# Fitting a nanobody to a Bacillales protein

The target is a protein from Bacillales known as group-specific protein. Its binding site spans helices, strands and loops, with a hydrophobic patch flanked by acidic side chains.

Target sequence: MFTVDNYIGSVKTNLEKQSDLLVSNLKRIFAYNFSTDIELLDFSAFIEPTRFELSIRMFSMDKEANEVFYGGNDTTVFAGSEEILPEIEYHQLNDGQLDDFFEFYEQNEETLFPQEQKVFTDWFSQCWKKAGGASLNLPSYFVFHDDYKSYDLNNNEWIDDEEKWS

Starting nanobody: EVQLVESGGGLVQAGGFLRLSCELRGSTLDNYAMAWFRQAPGKEREFVAGMKKSTYYAEFVKGRFTISRDNAKSTVYLQMSSLKPEDTAIYFCARSFFFSSNFYSERFHYWGRGTQVTVSS

Computed backbone of the complex, before any changes:
Amino acid sequence: MFTVDNYIGSVKTNLEKQSDLLVSNLKRIFAYNFSTDIELLDFSAFIEPTRFELSIRMFSMDKEANEVFYGGNDTTVFAGSEEILPEIEYHQLNDGQLDDFFEFYEQNEETLFPQEQKVFTDWFSQCWKKAGGASLNLPSYFVFHDDYKSYDLNNNEWIDDEEKWS
Amino acid sequence: EVQLVESGGGLVQAGGFLRLSCELRGSTLDNYAMAWFRQAPGKEREFVAGMKKSTYYAEFVKGRFTISRDNAKSTVYLQMSSLKPEDTAIYFCARSFFFSSNFYSERFHYWGRGTQVTVSS
Repeated sequence: MFTVDNYIGSVKTNLEKQSDLLVSNLKRIFAYNFSTDIELLDFSAFIEPTRFELSIRMFSMDKEANEVFYGGNDTTVFAGSEEILPEIEYHQLNDGQLDDFFEFYEQNEETLFPQEQKVFTDWFSQCWKKAGGASLNLPSYFVFHDDYKSYDLNNNEWIDDEEKWS
Repeated sequence: EVQLVESGGGLVQAGGFLRLSCELRGSTLDNYAMAWFRQAPGKEREFVAGMKKSTYYAEFVKGRFTISRDNAKSTVYLQMSSLKPEDTAIYFCARSFFFSSNFYSERFHYWGRGTQVTVSS
């Protein structure tokens, strides 16, 4: 039988299995020689909830909401984007359970939605801090892809996405 | 609990325009992908337009239709212009699960009953 606590606990457990990989990738990226055109880092979570798939990509951005690319000759300069978590499965269902699960999800959506958001965000924020993100001195945000709000990793608060560009 | 209620359909001449509305009841629009689909008689349901923050359009409607939303009214709109007889269909509003990153119909859980659009020659 599906419960909110069991589902959220499962998500936490699956994400925790990926923490060492995420921290390692973040540490590697934080050592990059970032192009001076980069004004912030956007960490976008791409989720497929019908298959419980998550991937995360970092985008280097300017304040005009453009991805920054480096066209110069210095091969040590980084700009652009990079995958920091390859596709992982954050929950598992037995065969044939999908319809029953989404009925459960629908019935519990008001409770589940804020808890899911918090679980992903807290997990990423903890990994980002552990990897040394705060020492980078670049504005850095965690965002569910194409969402209206971004999580400010340095200030530990949600902001309207439009506030990143001002 | 969650309901999608479409309105604004009707009969219009080719070259005309209509604005469809979709009111989301029992929830807010904030973090959800919203989409319009259509189904003509004897055809499969097809994606027309969708939005979360960004907007997305099927190729057959680009430049003619505009999707928009009013979060305060929990309402999504489809502004249709330069209508053609082949646009005749039932238009359905749909809402995704939270976090969805694309607009395939199997990824939308909540559906309205649809509103008929008929474009005469």

All structures and binding effects here are computed, and none has been tested experimentally. Each round alters the parent, the best design so far. Numbering runs sequentially along each chain, without an antibody scheme, and CDR1, CDR2 and CDR3 are the nanobody's binding loops.

## Round 1: F99N and S101E

In CDR3, Phe99 nestles among the target's Ile47, Phe120 and Phe144, while binder Ser101 hydrogen-bonds to the Ile47 backbone. Modeling suggests that, with these changes, the binder loses affinity. No reliable pose emerges, but trading a buried ring for an amide and adding a negative charge could each be costly.

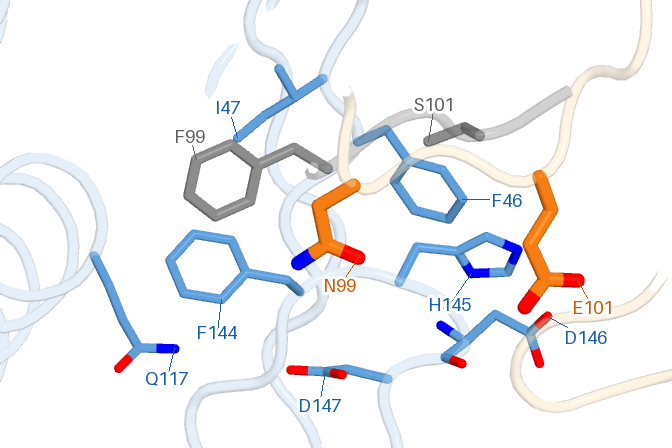
F99N and S101E overlaid on the parent's pose, with old side chains gray, new ones orange, and target residues including Ile47 and Phe144 blue. The close-ups each come from a single predicted structure, whose polar contacts are dashed; the text counts only contacts that most of the models share.

## Round 2: F98V and Y110N

CDR3's Phe98 rests on target Phe113, and its Tyr110 touches target Glu106 and hydrogen-bonds to Glu109. With these changes, the modeled complex seems far more loosely bound. Its geometry is uncertain, though the shorter side chains may fail to reach these helical residues.

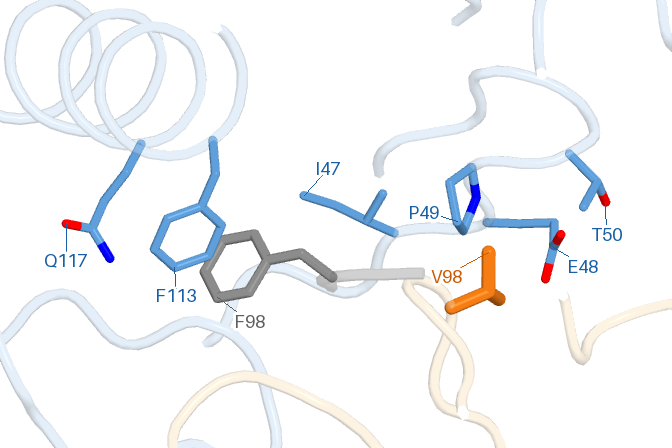
F98V overlaid on the parent's pose, with target Pro49, Phe113 and Gln117.

## Round 3: F97D and F99D

CDR3's Phe97 lies against target Pro49, Thr50, Phe102 and Tyr105, while binder Phe99 fills the hydrophobic patch. One would expect this variant to bind much more weakly than the parent. It cannot be placed reliably, plausibly because burying carboxylates strips away their water without offering compensating partners.

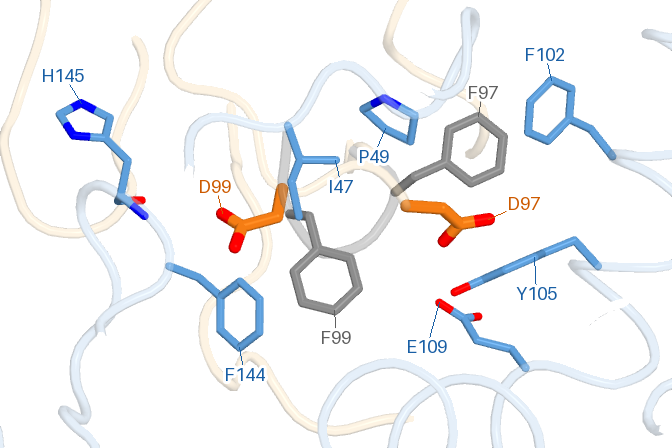
F97D and F99D overlaid on the parent's pose, with target Ile47, Tyr105 and Phe144.

## Round 4: K52N and H109Y

CDR2's Lys52 lies along target Asp146 and Asp147, and CDR3's His109 touches target Phe102 and hydrogen-bonds to Glu106. Under these changes, the interface is predicted to become far weaker. The new contacts are unresolved, but removing a positive charge beside aspartates may contribute.

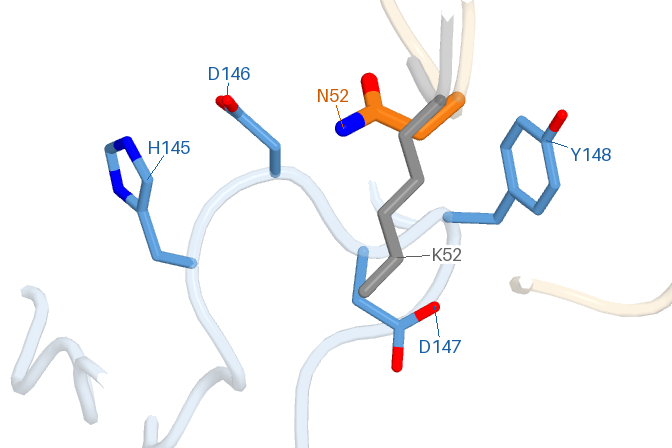
K52N with target Asp146, Asp147 and Tyr148.

## Round 5: S54N and F98G

CDR2's Ser54 hydrogen-bonds to target Asp146, and binder Phe98 leans on target Phe113. By prediction, this variant should bind more tightly, and it becomes the parent.

Asn54 keeps the hydrogen bonding and adds packing against Asp146, while the Gly98 backbone bonds to target Glu109. The pose shifts, bringing binder Tyr32 onto Phe113 and binder Lys52 into a salt bridge with target Asp147. Glycine's flexibility may let CDR3 settle differently, though either change could be responsible.

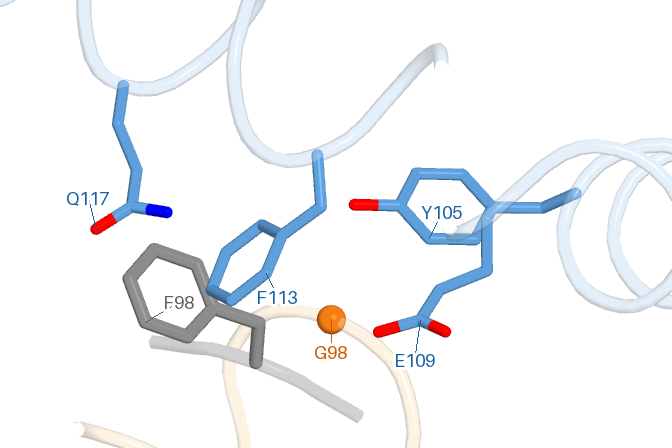
F98G with target Tyr105, Glu109 and Phe113.

## Round 6: N31D and G98D

CDR1's Asn31 hydrogen-bonds to target Asp147, as the binder's Gly98 backbone does to target Glu109. Modeling suggests a large loss of affinity. There is no dependable pose, but each new carboxylate would sit near an acidic partner, making repulsion a likely cause.

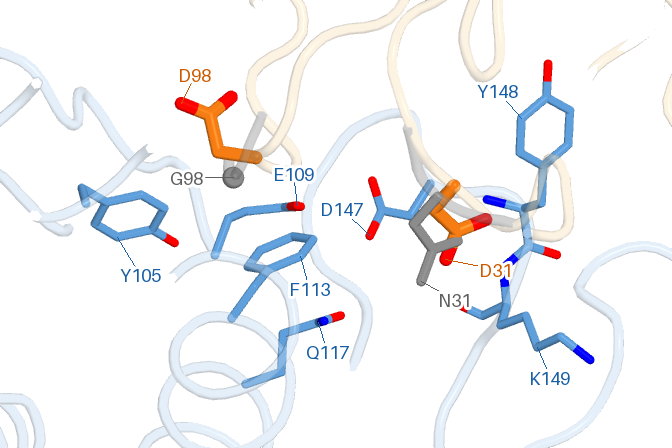
N31D and G98D overlaid on the parent's pose, with target Glu109 and Asp147.

## Round 7: Y32M and S101G

CDR1's Tyr32 hydrogen-bonds to target Glu109 and touches Phe113, while binder Ser101 now bonds to target Glu48. With these changes, the computed complex seems more loosely bound. In a shifted pose, Met32 only grazes Glu109 and Gly101 makes no lasting contact. New contacts elsewhere apparently fail to compensate.

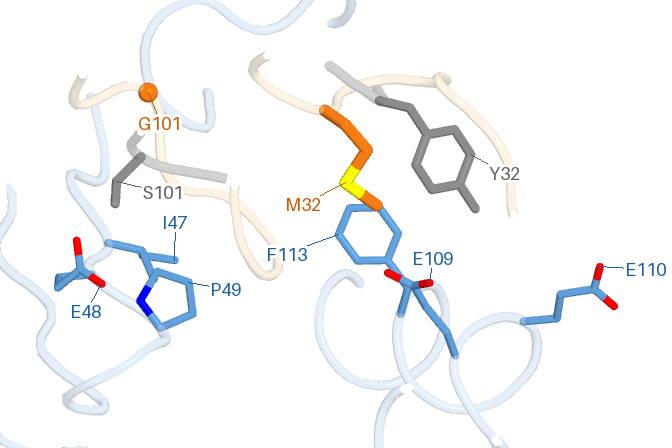
Y32M and S101G with target Glu48, Glu109 and Phe113.

## Round 8: K52E and R95K

Binder Lys52 and CDR3's Arg95 form salt bridges with target Asp147 and Glu109, respectively. One would expect this variant to bind far more weakly. Its placement is uncertain. Charge reversal beside Asp147 is the obvious suspect, although lysine may also lack the reach of arginine.

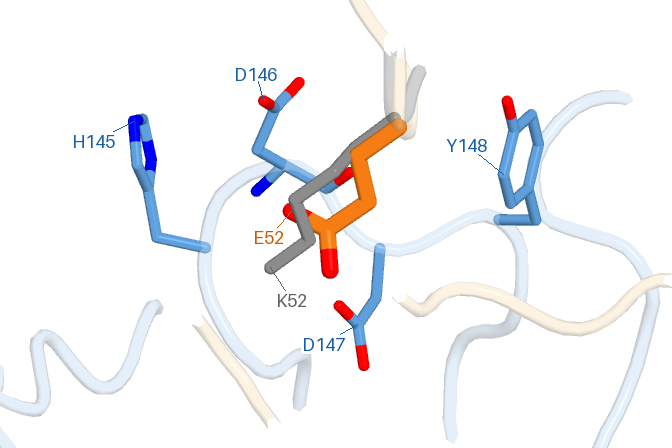
K52E overlaid on the parent's pose, with target Asp146 and Asp147.

## Round 9: F97L and G98D

Binder Phe97 now touches target Tyr105, Glu106 and Glu109, the last also the partner of the binder's Gly98 backbone. The interface is predicted to become much weaker. No clear pose results. Aspartate near Glu109 again looks unfavorable, which leaves leucine's own effect unknown.

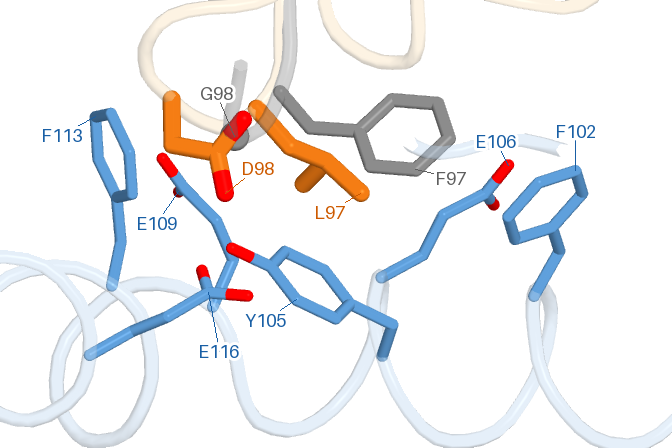
F97L and G98D overlaid on the parent's pose, with target Tyr105, Glu106 and Glu109.

## Round 10: K53G and G98V

CDR2's Lys53 pairs backbones with target Asp146 and forms a salt bridge with Asp161, while binder Gly98 bonds to target Glu109. This variant should bind far less tightly, according to modeling that leaves its pose unsettled. Losing the salt bridge could hurt, as could restricting CDR3 with a branched valine.

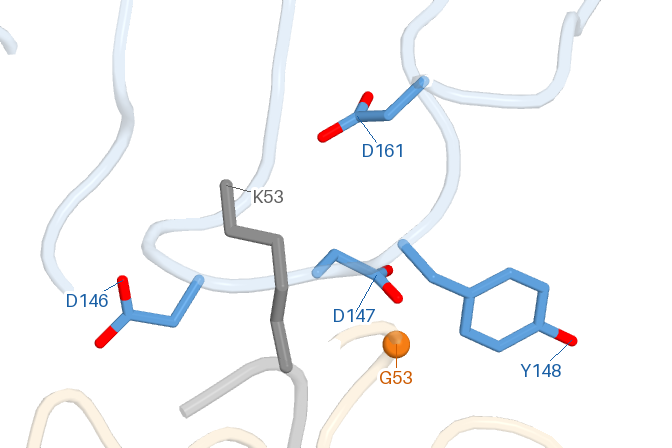
K53G with target Asp146 and Asp161.

## Round 11: F99L and H109R

Binder Phe99 occupies the hydrophobic patch, and binder His109 hydrogen-bonds to target Glu106. Modeling suggests that the binder gains affinity, and both changes carry forward.

Leu99 retains contact with target Ile47, Phe113, Gln117, Phe120 and Phe144, so the patch seems to need hydrophobic bulk without requiring a ring. Arg109 rests against target Phe102, and its charge may suit the acidic surroundings. Their separate contributions are unknown.

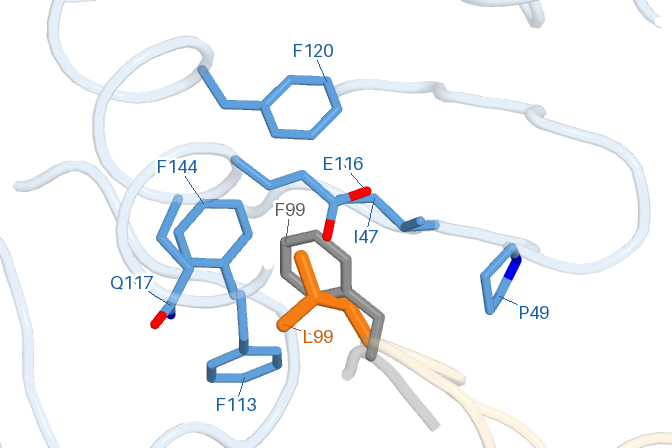
F99L with target Ile47, Phe113, Phe120 and Phe144.

## Round 12: N31G and R109N

Binder Asn31 touches target Phe113 and Asp147 and hydrogen-bonds to Gln117, while binder Arg109 meets target Phe102. With these changes, the predicted complex seems much more loosely bound. No pose is trustworthy, but shortening both side chains probably sacrifices useful contacts.

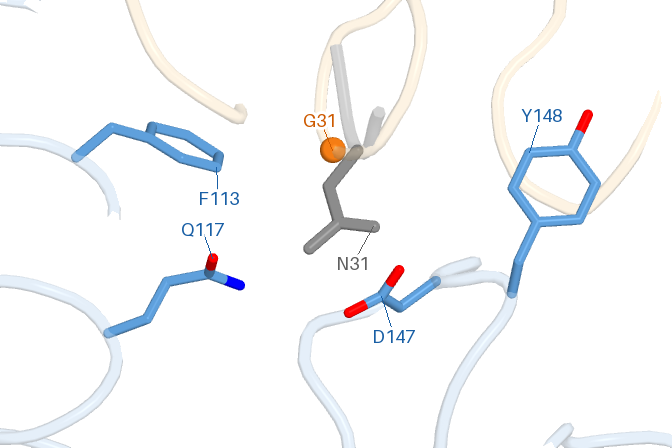
N31G overlaid on the parent's pose, with target Phe113, Gln117 and Asp147.

## Round 13: N102S and R107N

In CDR3, Asn102 hydrogen-bonds to target Glu48, and Arg107 forms a salt bridge with it while sitting near target Arg51. One would expect this variant to bind more tightly, making it the new parent.

Ser102 keeps the Glu48 bond, while Asn107 bonds to target Glu48 and Thr50 and touches Pro49. Binder Ser101 and Tyr104 also gain packing along the neighboring target strand. Relief of repulsion from Arg51, together with a closer fit, may outweigh the lost salt bridge.

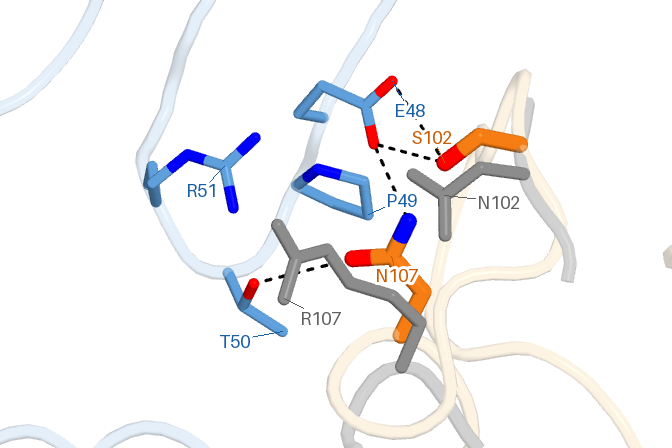
N102S and R107N with target Glu48, Pro49, Thr50 and Arg51.

## Round 14: D30G and Y32F

CDR1's Asp30 merely brushes target Tyr148, while its Tyr32 sits against target Glu109 and Phe113. The modeled interface becomes neither appreciably stronger nor weaker, so the parent stays. Gly30 remains peripheral and Phe32 keeps the same packing, suggesting that the ring matters more than its hydroxyl.

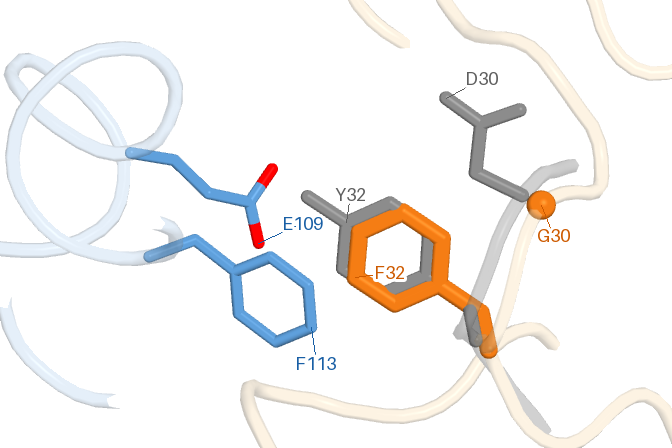
D30G and Y32F with target Glu109 and Phe113.

## Round 15: Y32F and N107L

Binder Tyr32 contacts target Glu109 and Phe113, and binder Asn107 hydrogen-bonds to target Glu48 and Thr50. By prediction, this variant should bind less tightly than the parent. Phe32 again preserves the packing, but Leu107 only leans on Thr50. Since Y32F appears tolerated in round 14, the lost hydrogen bonds are the likelier cause.

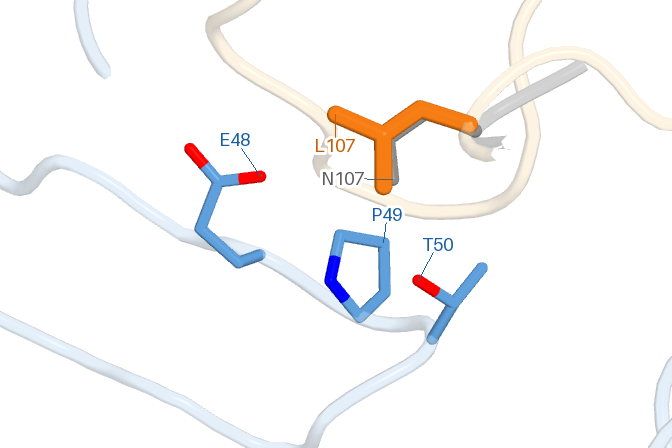
N107L with target Glu48, Pro49 and Thr50.

## Round 16: D30E and F97M

Binder Asp30 skims target Tyr148, and binder Phe97 sits among target Pro49, Phe101, Phe102 and Tyr105. Modeling suggests a gain in affinity, and both changes are kept. Glu30 still hardly reaches the target, while Met97 holds on to Pro49, Phe102 and Tyr105. These contacts do not explain the gain.

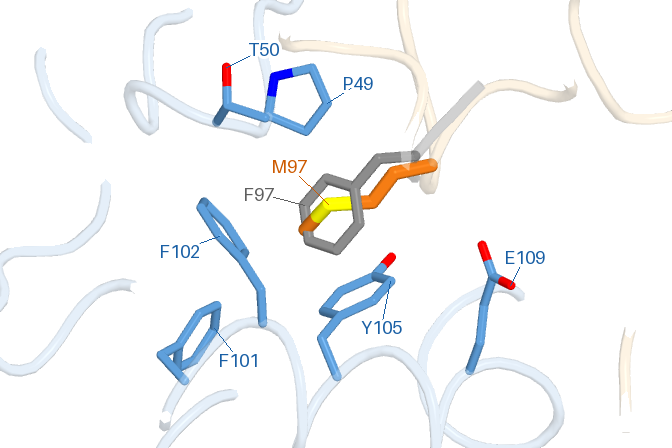
F97M with target Pro49, Phe101, Phe102 and Tyr105.

## Round 17: M97F and S105L

Binder Met97 touches target Pro49, Phe102 and Tyr105, whereas CDR3's Ser105 has no consistent partner. The computed complex seems about as tightly bound, and the parent stays. Phe97 takes up the same contacts and Leu105 finds none, though binder Gly98 loses its bond to target Glu109.

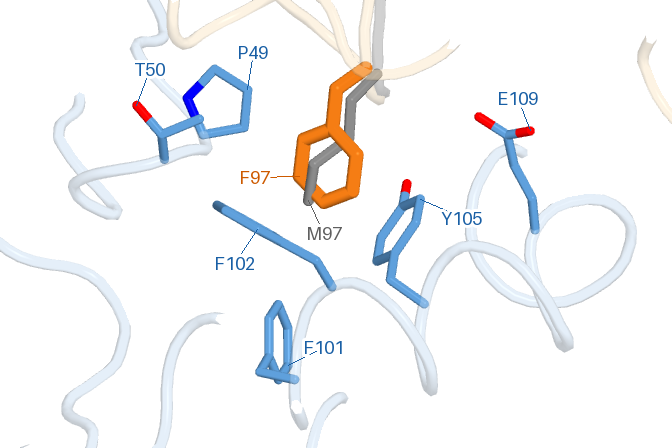
M97F with target Pro49, Phe102 and Tyr105.

## Round 18: M97F and Y104R

Binder Met97 starts with the same neighbors, and CDR3's Tyr104 rests on target Glu48. One would expect this variant to bind about as tightly as the parent, which is retained. Phe97 packs much as methionine does, and Arg104 approaches target Arg51 without an evident penalty. Methionine and phenylalanine thus look nearly interchangeable here.

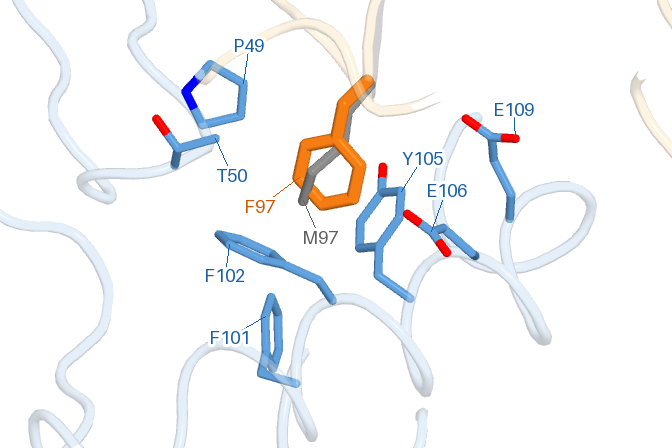
M97F with target Pro49, Phe102, Tyr105 and Glu106.

## What this target wants from a binder

The best design comes from round 16 and carries D30E, S54N, F97M, F98G, F99L, N102S, R107N and H109R. It is predicted to bind far better than the starting nanobody, with a confidently modeled interface.

Final sequence: EVQLVESGGGLVQAGGFLRLSCELRGSTLENYAMAWFRQAPGKEREFVAGMKKNTYYAEFVKGRFTISRDNAKSTVYLQMSSLKPEDTAIYFCARSMGLSSSFYSENFRYWGRGTQVTVSS

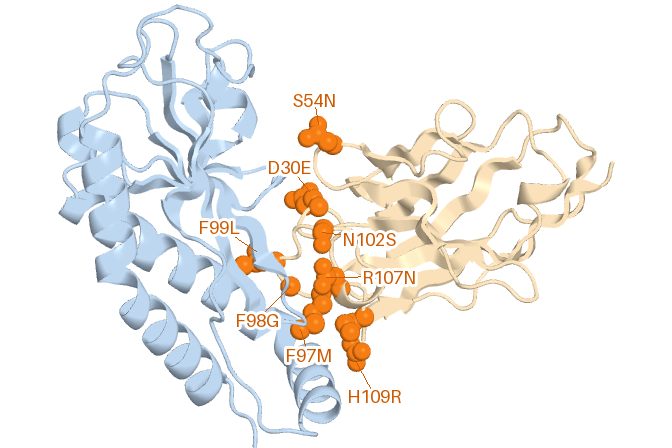
The final complex, with the target pale blue, the binder pale orange and side chains that differ from the start as orange spheres.

The predictions favor a CDR3 with hydrophobic anchors: leucine at 99 for the patch around target Ile47, Phe120 and Phe144, and methionine or phenylalanine at 97 against target Pro49, Phe102 and Tyr105. A glycine between them offers its backbone to target Glu109, and an aromatic ring at binder position 32 covers target Phe113.

Around this core, they favor positive charges facing acids. Binder Lys52, Lys53, Arg95 and Arg109 meet target Asp147, Asp161, Glu109 and Glu106, respectively. Small polar side chains complete the fit, with binder Asn31 at target Phe113, binder Asn54 at target Asp146, and binder Ser101, Ser102 and Asn107 along the target stretch from Phe46 to Thr50.

The predictions disfavor variants with acids at binder positions 31, 52 or 97 to 99, a polar residue at 99, valine at 98, glycine at 53 or leucine at 107. Because the changes come in pairs, each single-position preference remains an inference.